User: The target is a rubrerythrin diiron-binding domain-containing protein from Chlorobiaceae.

Target sequence: MKKNLSDILHESIELELNISRLYTLFHDLYPEDEELWWQLAIEERNHAALLRYEKSNQQNGCSLAEGFLAPDLEGIREANSLVITLIERFGDNCPPREEAFSTALEIENSIGEAHYQAFLDSDEGHSVADELFRQLNQGDKDHARRIEAYVASHTHTMEELM

Starting binder: MEYKSKVLKGGIIEVEIDSLTLGDDLMVQIDVEDEFGTPQPVPIFKLRGKYFISTLGLELTPEKIEKLAEYALEVLKELEEELENQ

Predicted complex (target, then binder):
Amino acid sequence: MKKNLSDILHESIELELNISRLYTLFHDLYPEDEELWWQLAIEERNHAALLRYEKSNQQNGCSLAEGFLAPDLEGIREANSLVITLIERFGDNCPPREEAFSTALEIENSIGEAHYQAFLDSDEGHSVADELFRQLNQGDKDHARRIEAYVASHTHTMEELM
Amino acid sequence: MEYKSKVLKGGIIEVEIDSLTLGDDLMVQIDVEDEFGTPQPVPIFKLRGKYFISTLGLELTPEKIEKLAEYALEVLKELEEELENQ
């Protein structure tokens, strides 16, 4: 159980880092959308930093992590492999910018939810760890809404008409 | 040490400073006391040459944010010096 939790945290840190790398690549590839991708890349790297703090803190007996059942370590590993493949695909081919939006929405709506639910279930504690995981989960849902709003607003911006 | 800072969403402080040469994989932490004297973690990481300080939503006045940024930069400068002397 404790080894599985440590592996889940390690893979979750790697996943956040890889998503940050993917969004940094989108920032480079699609300069018309660079502010969107830059902010998201920063926020994903921040998630990795916060998870790394929690991983280092688990030696202090963080009961939140021990009290939760991670839904699927293999699911997180598959998500990592997928994101790595996406980094290669976008780097090699530079697909249309619309594909970057749909890819990011898929990531935020499905992959982020999968690896945090077990950590955020019903804990009413006041520890920093509890609040951290609630903020991470809320941040992932916020990302999808921000991408959707951004796409909707760009159907009529003046910069697109130039 | 001269720098520019900007507060981003989620309690992240972006710091732009040219005089530090730490690697892009930087991801360290400092402890900062909250208003009750309890140490709170403050991660510091780098992305594309800019430094970021994660406050975890600590309630900080603008003056405390400035002091936090200055403290974090001093810690990073000390880390840089240690790496150069090791």

All structures and binding outcomes here are computed rather than measured.

What does D24→Q + L47→S + R48→L do to the binder?

Advisor: Binder D24 makes a backbone hydrogen bond to target R45, and L47 nestles against target W38, A41, I42 and R45. Binder R48 meets target T24 and W38 and forms a salt bridge with D28. This mutant ranks far lower. Glutamine and serine only graze the target, and leucine cannot keep the salt bridge. Any of these losses could contribute.

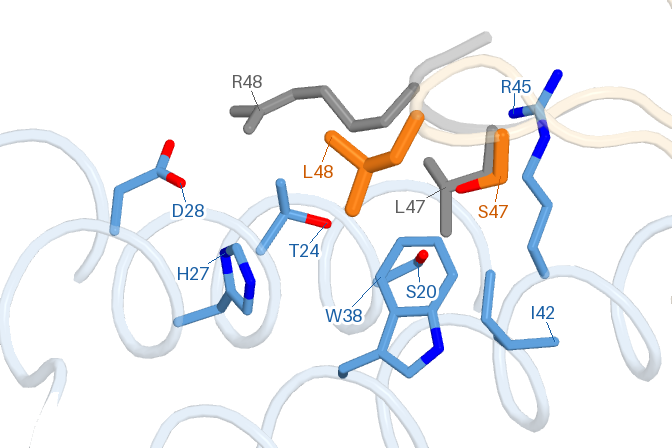
Binder L47→S + R48→L near target D28, W38, I42 and R45, with old side chains gray, new ones orange and target residues blue. In every panel, a dashed line is a polar contact in that particular model; the text counts only contacts that most of the models share.

User: What about F45→R?

Advisor: Binder F45 lies against target I42, R45 and N46. Predicted binding is far weaker, and no reliable pose emerges. Arginine probably sacrifices the ring's packing while bringing positive charge beside target R45.

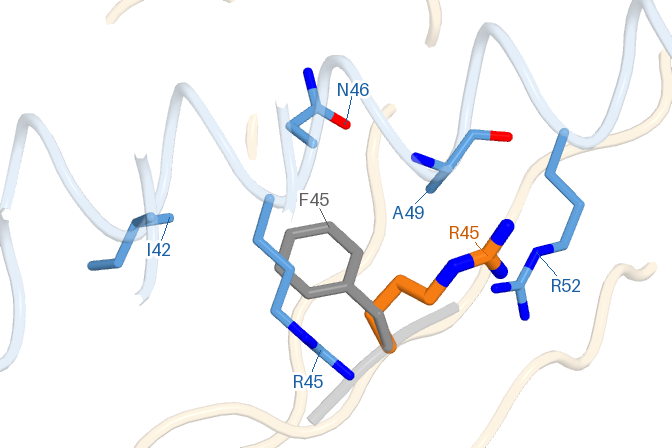
F45→R overlaid on the earlier pose, near target I42, R45 and N46.

User: And I12→V + F45→A + K50→S?

Advisor: Alongside the F45 ring, binder I12 touches target I42 and N46, while binder K50 skims target W38. Computed binding drops sharply, leaving the binder's placement uncertain. Removing the ring is a plausible cause, though it is not isolated here.

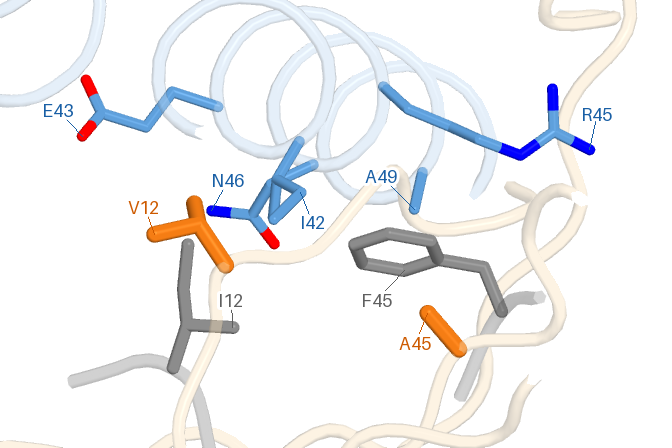
I12→V + F45→A overlaid on the earlier pose, near target I42, R45 and N46.

User: What happens with G10→N?

Advisor: Binder G10 sits in a loop without a lasting target contact. The mutant ranks higher and becomes the running best. Asparagine rests against target E43 and hydrogen-bonds to it, and binder E14 gains a hydrogen bond to target W38. The amide likely helps by reaching a polar partner that glycine could not.

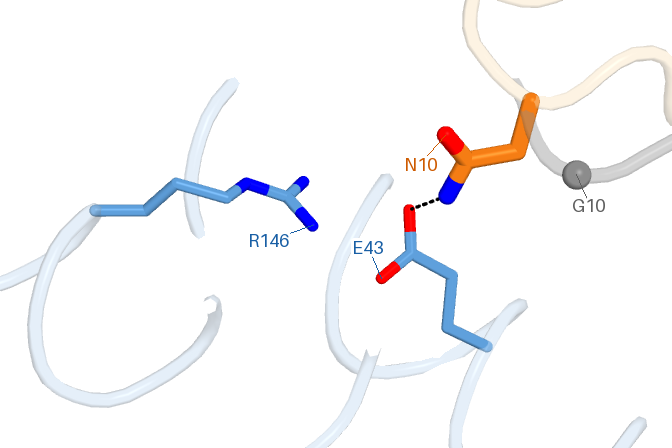
G10→N near target E43 and R146.

User: How does L47→E fare?

Advisor: Binder L47 extends from a strand into the patch around target W38, A41 and R45. This is a far poorer predicted binder. Glutamate touches target W38 and I42, but neighboring binder K46 loses its backbone hydrogen bond to target R45, and other packing thins. A charge probably suits this largely nonpolar patch badly.

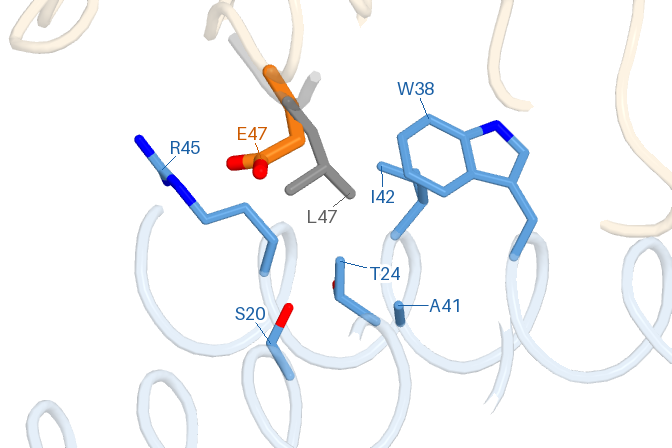
L47→E near target W38, A41, I42 and R45.

User: What of Q29→V + L56→K + E84→K?

Advisor: Binder Q29 contacts target Y53, binder L56 contacts target L136, and binder E84, on the helix, has no regular partner. Computed binding goes up, so all three replacements carry forward. Valine stays against Y53, K56 brushes target N46 and Q135, and K84 remains off the interface. Nonpolar valine may suit the tyrosine ring, but credit cannot be assigned to one replacement.

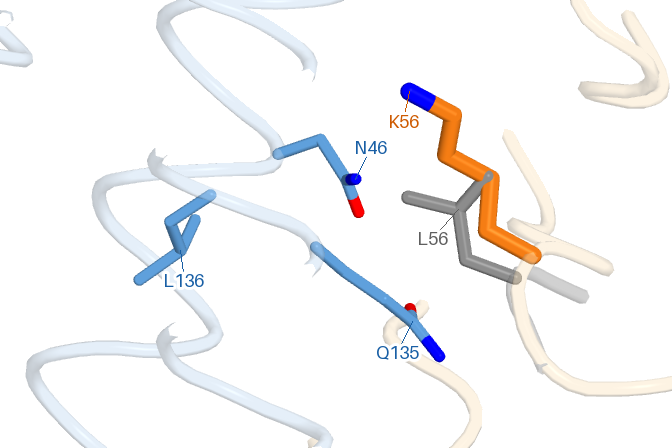
L56→K near target N46, Q135 and L136.

User: And K9→P + V29→F + A69→V?

Advisor: Binder K9 lightly touches target E35 and Q39, V29 meets target Y53, and A69 has no consistent contact. The ranking is about level, and the running best stays. Proline grazes Q39, V69 remains unengaged, and phenylalanine reaches target A49 as well as Y53. That extra contact brings no evident benefit in this combination.

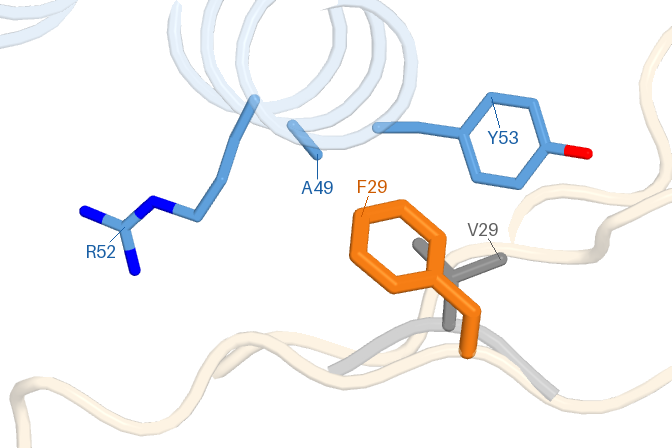
V29→F near target A49, R52 and Y53.

User: What does P43→F do?

Advisor: Binder P43 sits on a strand against target A49 and L50. Predicted binding is weaker. Phenylalanine adds target Y53, but binder N10 loses its packing with target E43, and binder E14 its bond to target W38. The bulky ring may shift the binder enough to loosen distant contacts.

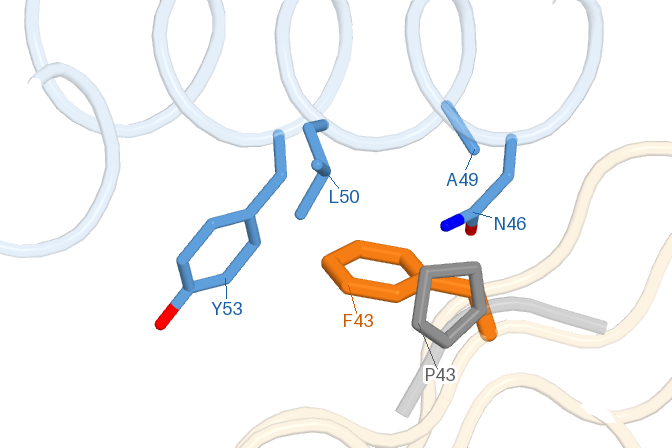
P43→F near target A49, L50 and Y53.

User: How does L47→E behave on the current running best?

Advisor: Here the leucine touches target W38, A41 and R45. The mutant ranks lower. Glutamate meets target W38 and I42 and forms a salt bridge with R45, while binder M27 loses contact with that arginine. The charge pair apparently cannot make up for leucine's nonpolar fit.

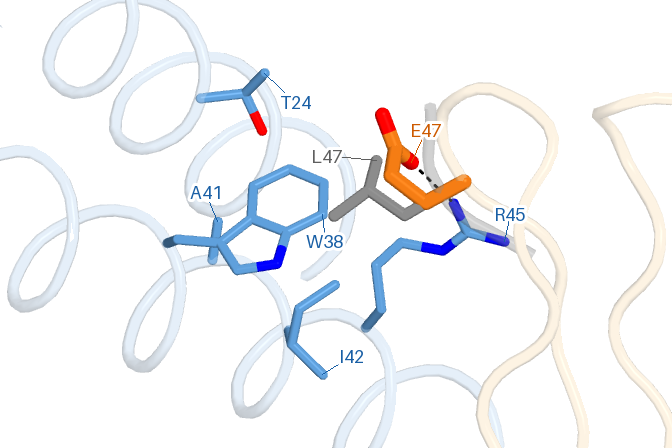
L47→E near target W38, I42 and R45.

User: And F45→R in this background?

Advisor: The binder's ring still covers target I42, R45 and N46. Computed binding falls steeply, again without a dependable pose. The accumulated replacements do not seem to make the ring dispensable.

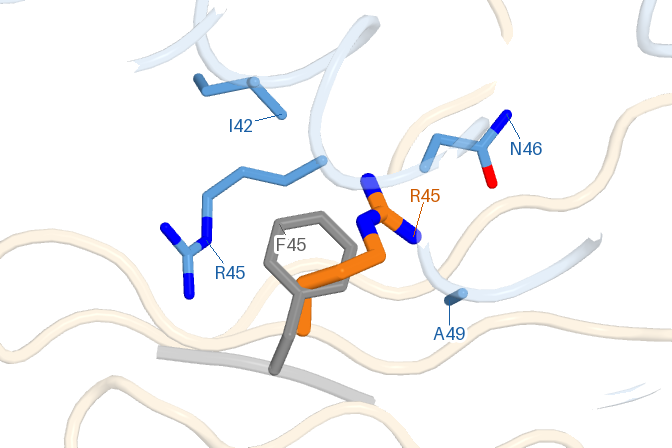
F45→R near target I42, R45, N46 and A49.

User: What about F45→Y?

Advisor: Phenylalanine starts with those same partners. The tyrosine mutant is a poorer predicted binder. It keeps the ring contacts and hydrogen-bonds to the backbone of target I42, but binder I12 and S54 lose their packing and hydrogen bond, respectively, with target N46. Accommodating the hydroxyl probably disturbs a snug site.

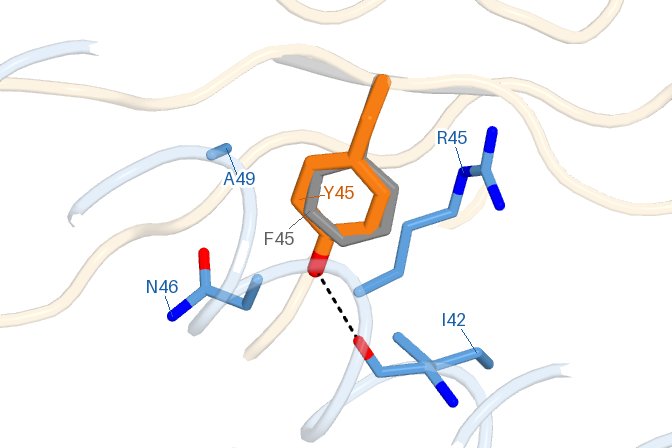
F45→Y near target I42, R45 and N46.

User: How does D31→I fare?

Advisor: Binder D31, on a strand, hydrogen-bonds to target Y53. Predicted binding is stronger, making this the running best. Isoleucine lies against target Y53 and V128, while binder T38 and P39 pick up target E131 and V128, respectively. A nonpolar side chain spanning tyrosine and valine seems worth more than the lost hydrogen bond.

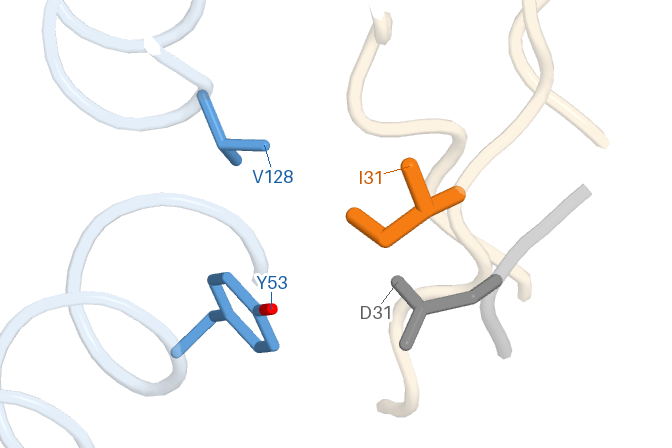
D31→I near target Y53 and V128.

User: What does K9→P do alone?

Advisor: Binder K9 now forms a salt bridge with target E35. Computed binding is essentially unchanged, so lysine stays. Proline settles against target Q39, and binder E14 regains its bond to target W38. Either the salt bridge matters little or these contacts offset its loss.

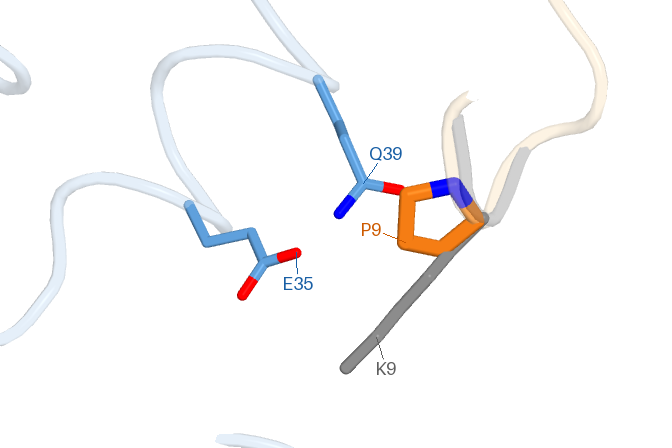
K9→P near target E35 and Q39.

User: And I65→V?

Advisor: Binder I65 lies in the helix with no persistent target contact. The mutant ranks about the same and is not kept. Valine is equally uninvolved, which likely explains the result.

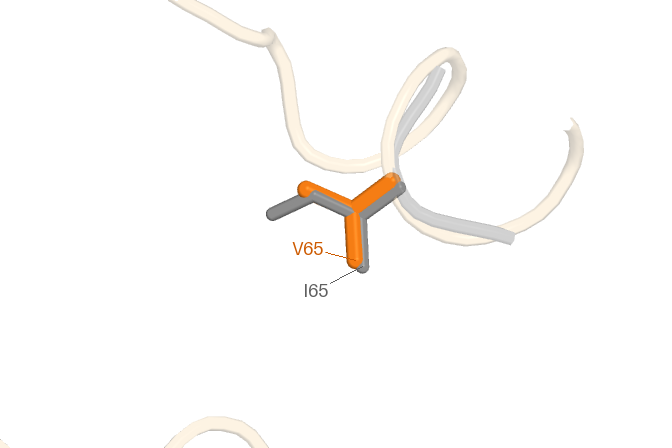
I65→V, with no target residue near enough to draw.

User: What happens with L47→E + S54→V + E80→D?

Advisor: Binder L47 contacts target W38, A41, I42 and R45, binder S54 grazes target N46, and binder E80 is off the interface. Computed binding goes down. Glutamate again pairs with target R45 and loses A41, valine leans on N46, and D80 finds no partner. Given its showing alone, L47→E is the likeliest cause.

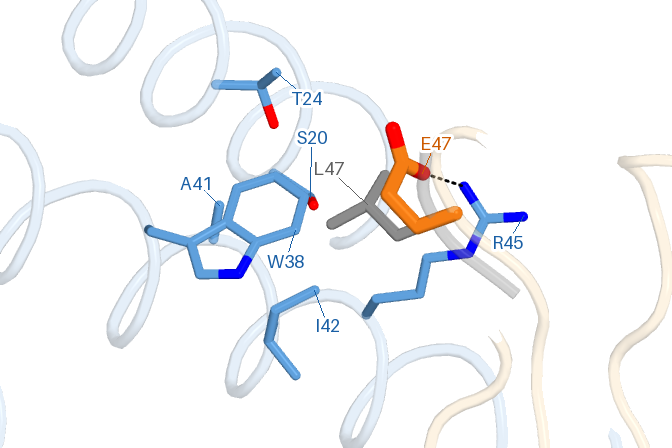
L47→E near target W38, A41, I42 and R45.

User: What about P43→S + Y71→M + E80→D?

Advisor: Binder P43 touches target N46, A49 and L50, while binder Y71 and E80 have no stable target partners. Predicted binding holds about even, and the running best is retained. Serine trades proline's packing for a hydrogen bond to N46, perhaps a fair exchange. Both helix replacements stay out of contact.

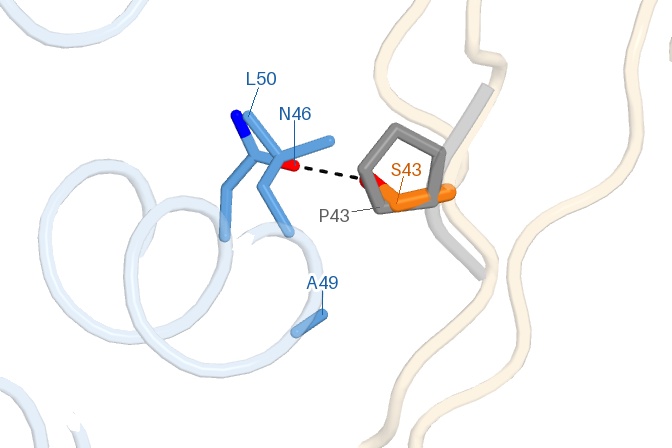
P43→S near target N46, A49 and L50.

User: And P43→S by itself?

Advisor: Proline begins with the same contacts. The ranking hardly moves, so proline remains. Serine again hydrogen-bonds to target N46. Taken with the phenylalanine result, this suggests that compactness matters more here than being nonpolar.

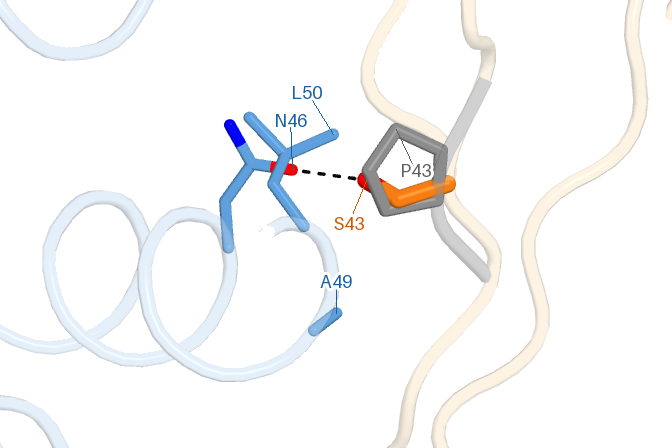
P43→S alone, near target N46, A49 and L50.

User: Which design is best overall, and what does this target want?

Advisor: The best carries G10→N + Q29→V + D31→I + L56→K + E84→K. It ranks far higher than the start, and its interface is predicted with confidence.

Final binder: MEYKSKVLKNGIIEVEIDSLTLGDDLMVVIIVEDEFGTPQPVPIFKLRGKYFISTKGLELTPEKIEKLAEYALEVLKELEEELKNQ

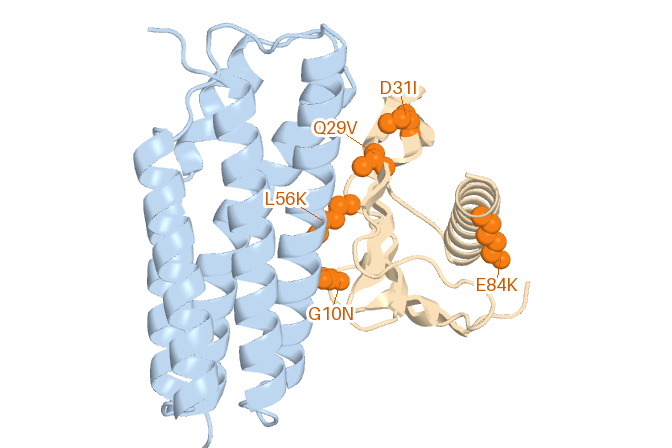
The final complex, with the target pale blue, the binder pale orange and side chains that differ from the start as orange spheres.

The predictions favor binder strands that lay nonpolar side chains across the target's helices. At the center, they prefer phenylalanine at binder 45, against target I42, R45 and N46, and leucine at binder 47, against target W38, A41, I42 and R45. Isoleucine at binder 31 extends this surface to target Y53 and V128, with binder V29 also on Y53. Binder M27, P41 and F52 add packing, though none is varied here.

Among polar contacts, the predictions favor asparagine at binder 10, facing target E43. The modelled interface also retains backbone hydrogen bonds from binder D24 and K46 to target R45, and a salt bridge from binder R48 to target D28, whose separate contributions are unknown. Binder 43 accepts compact proline or serine, and binder 9 accepts lysine or proline.

The predictions disfavor arginine or even tyrosine at binder 45, a bulky ring at binder 43, and glutamate at binder 47, even when it forms a salt bridge.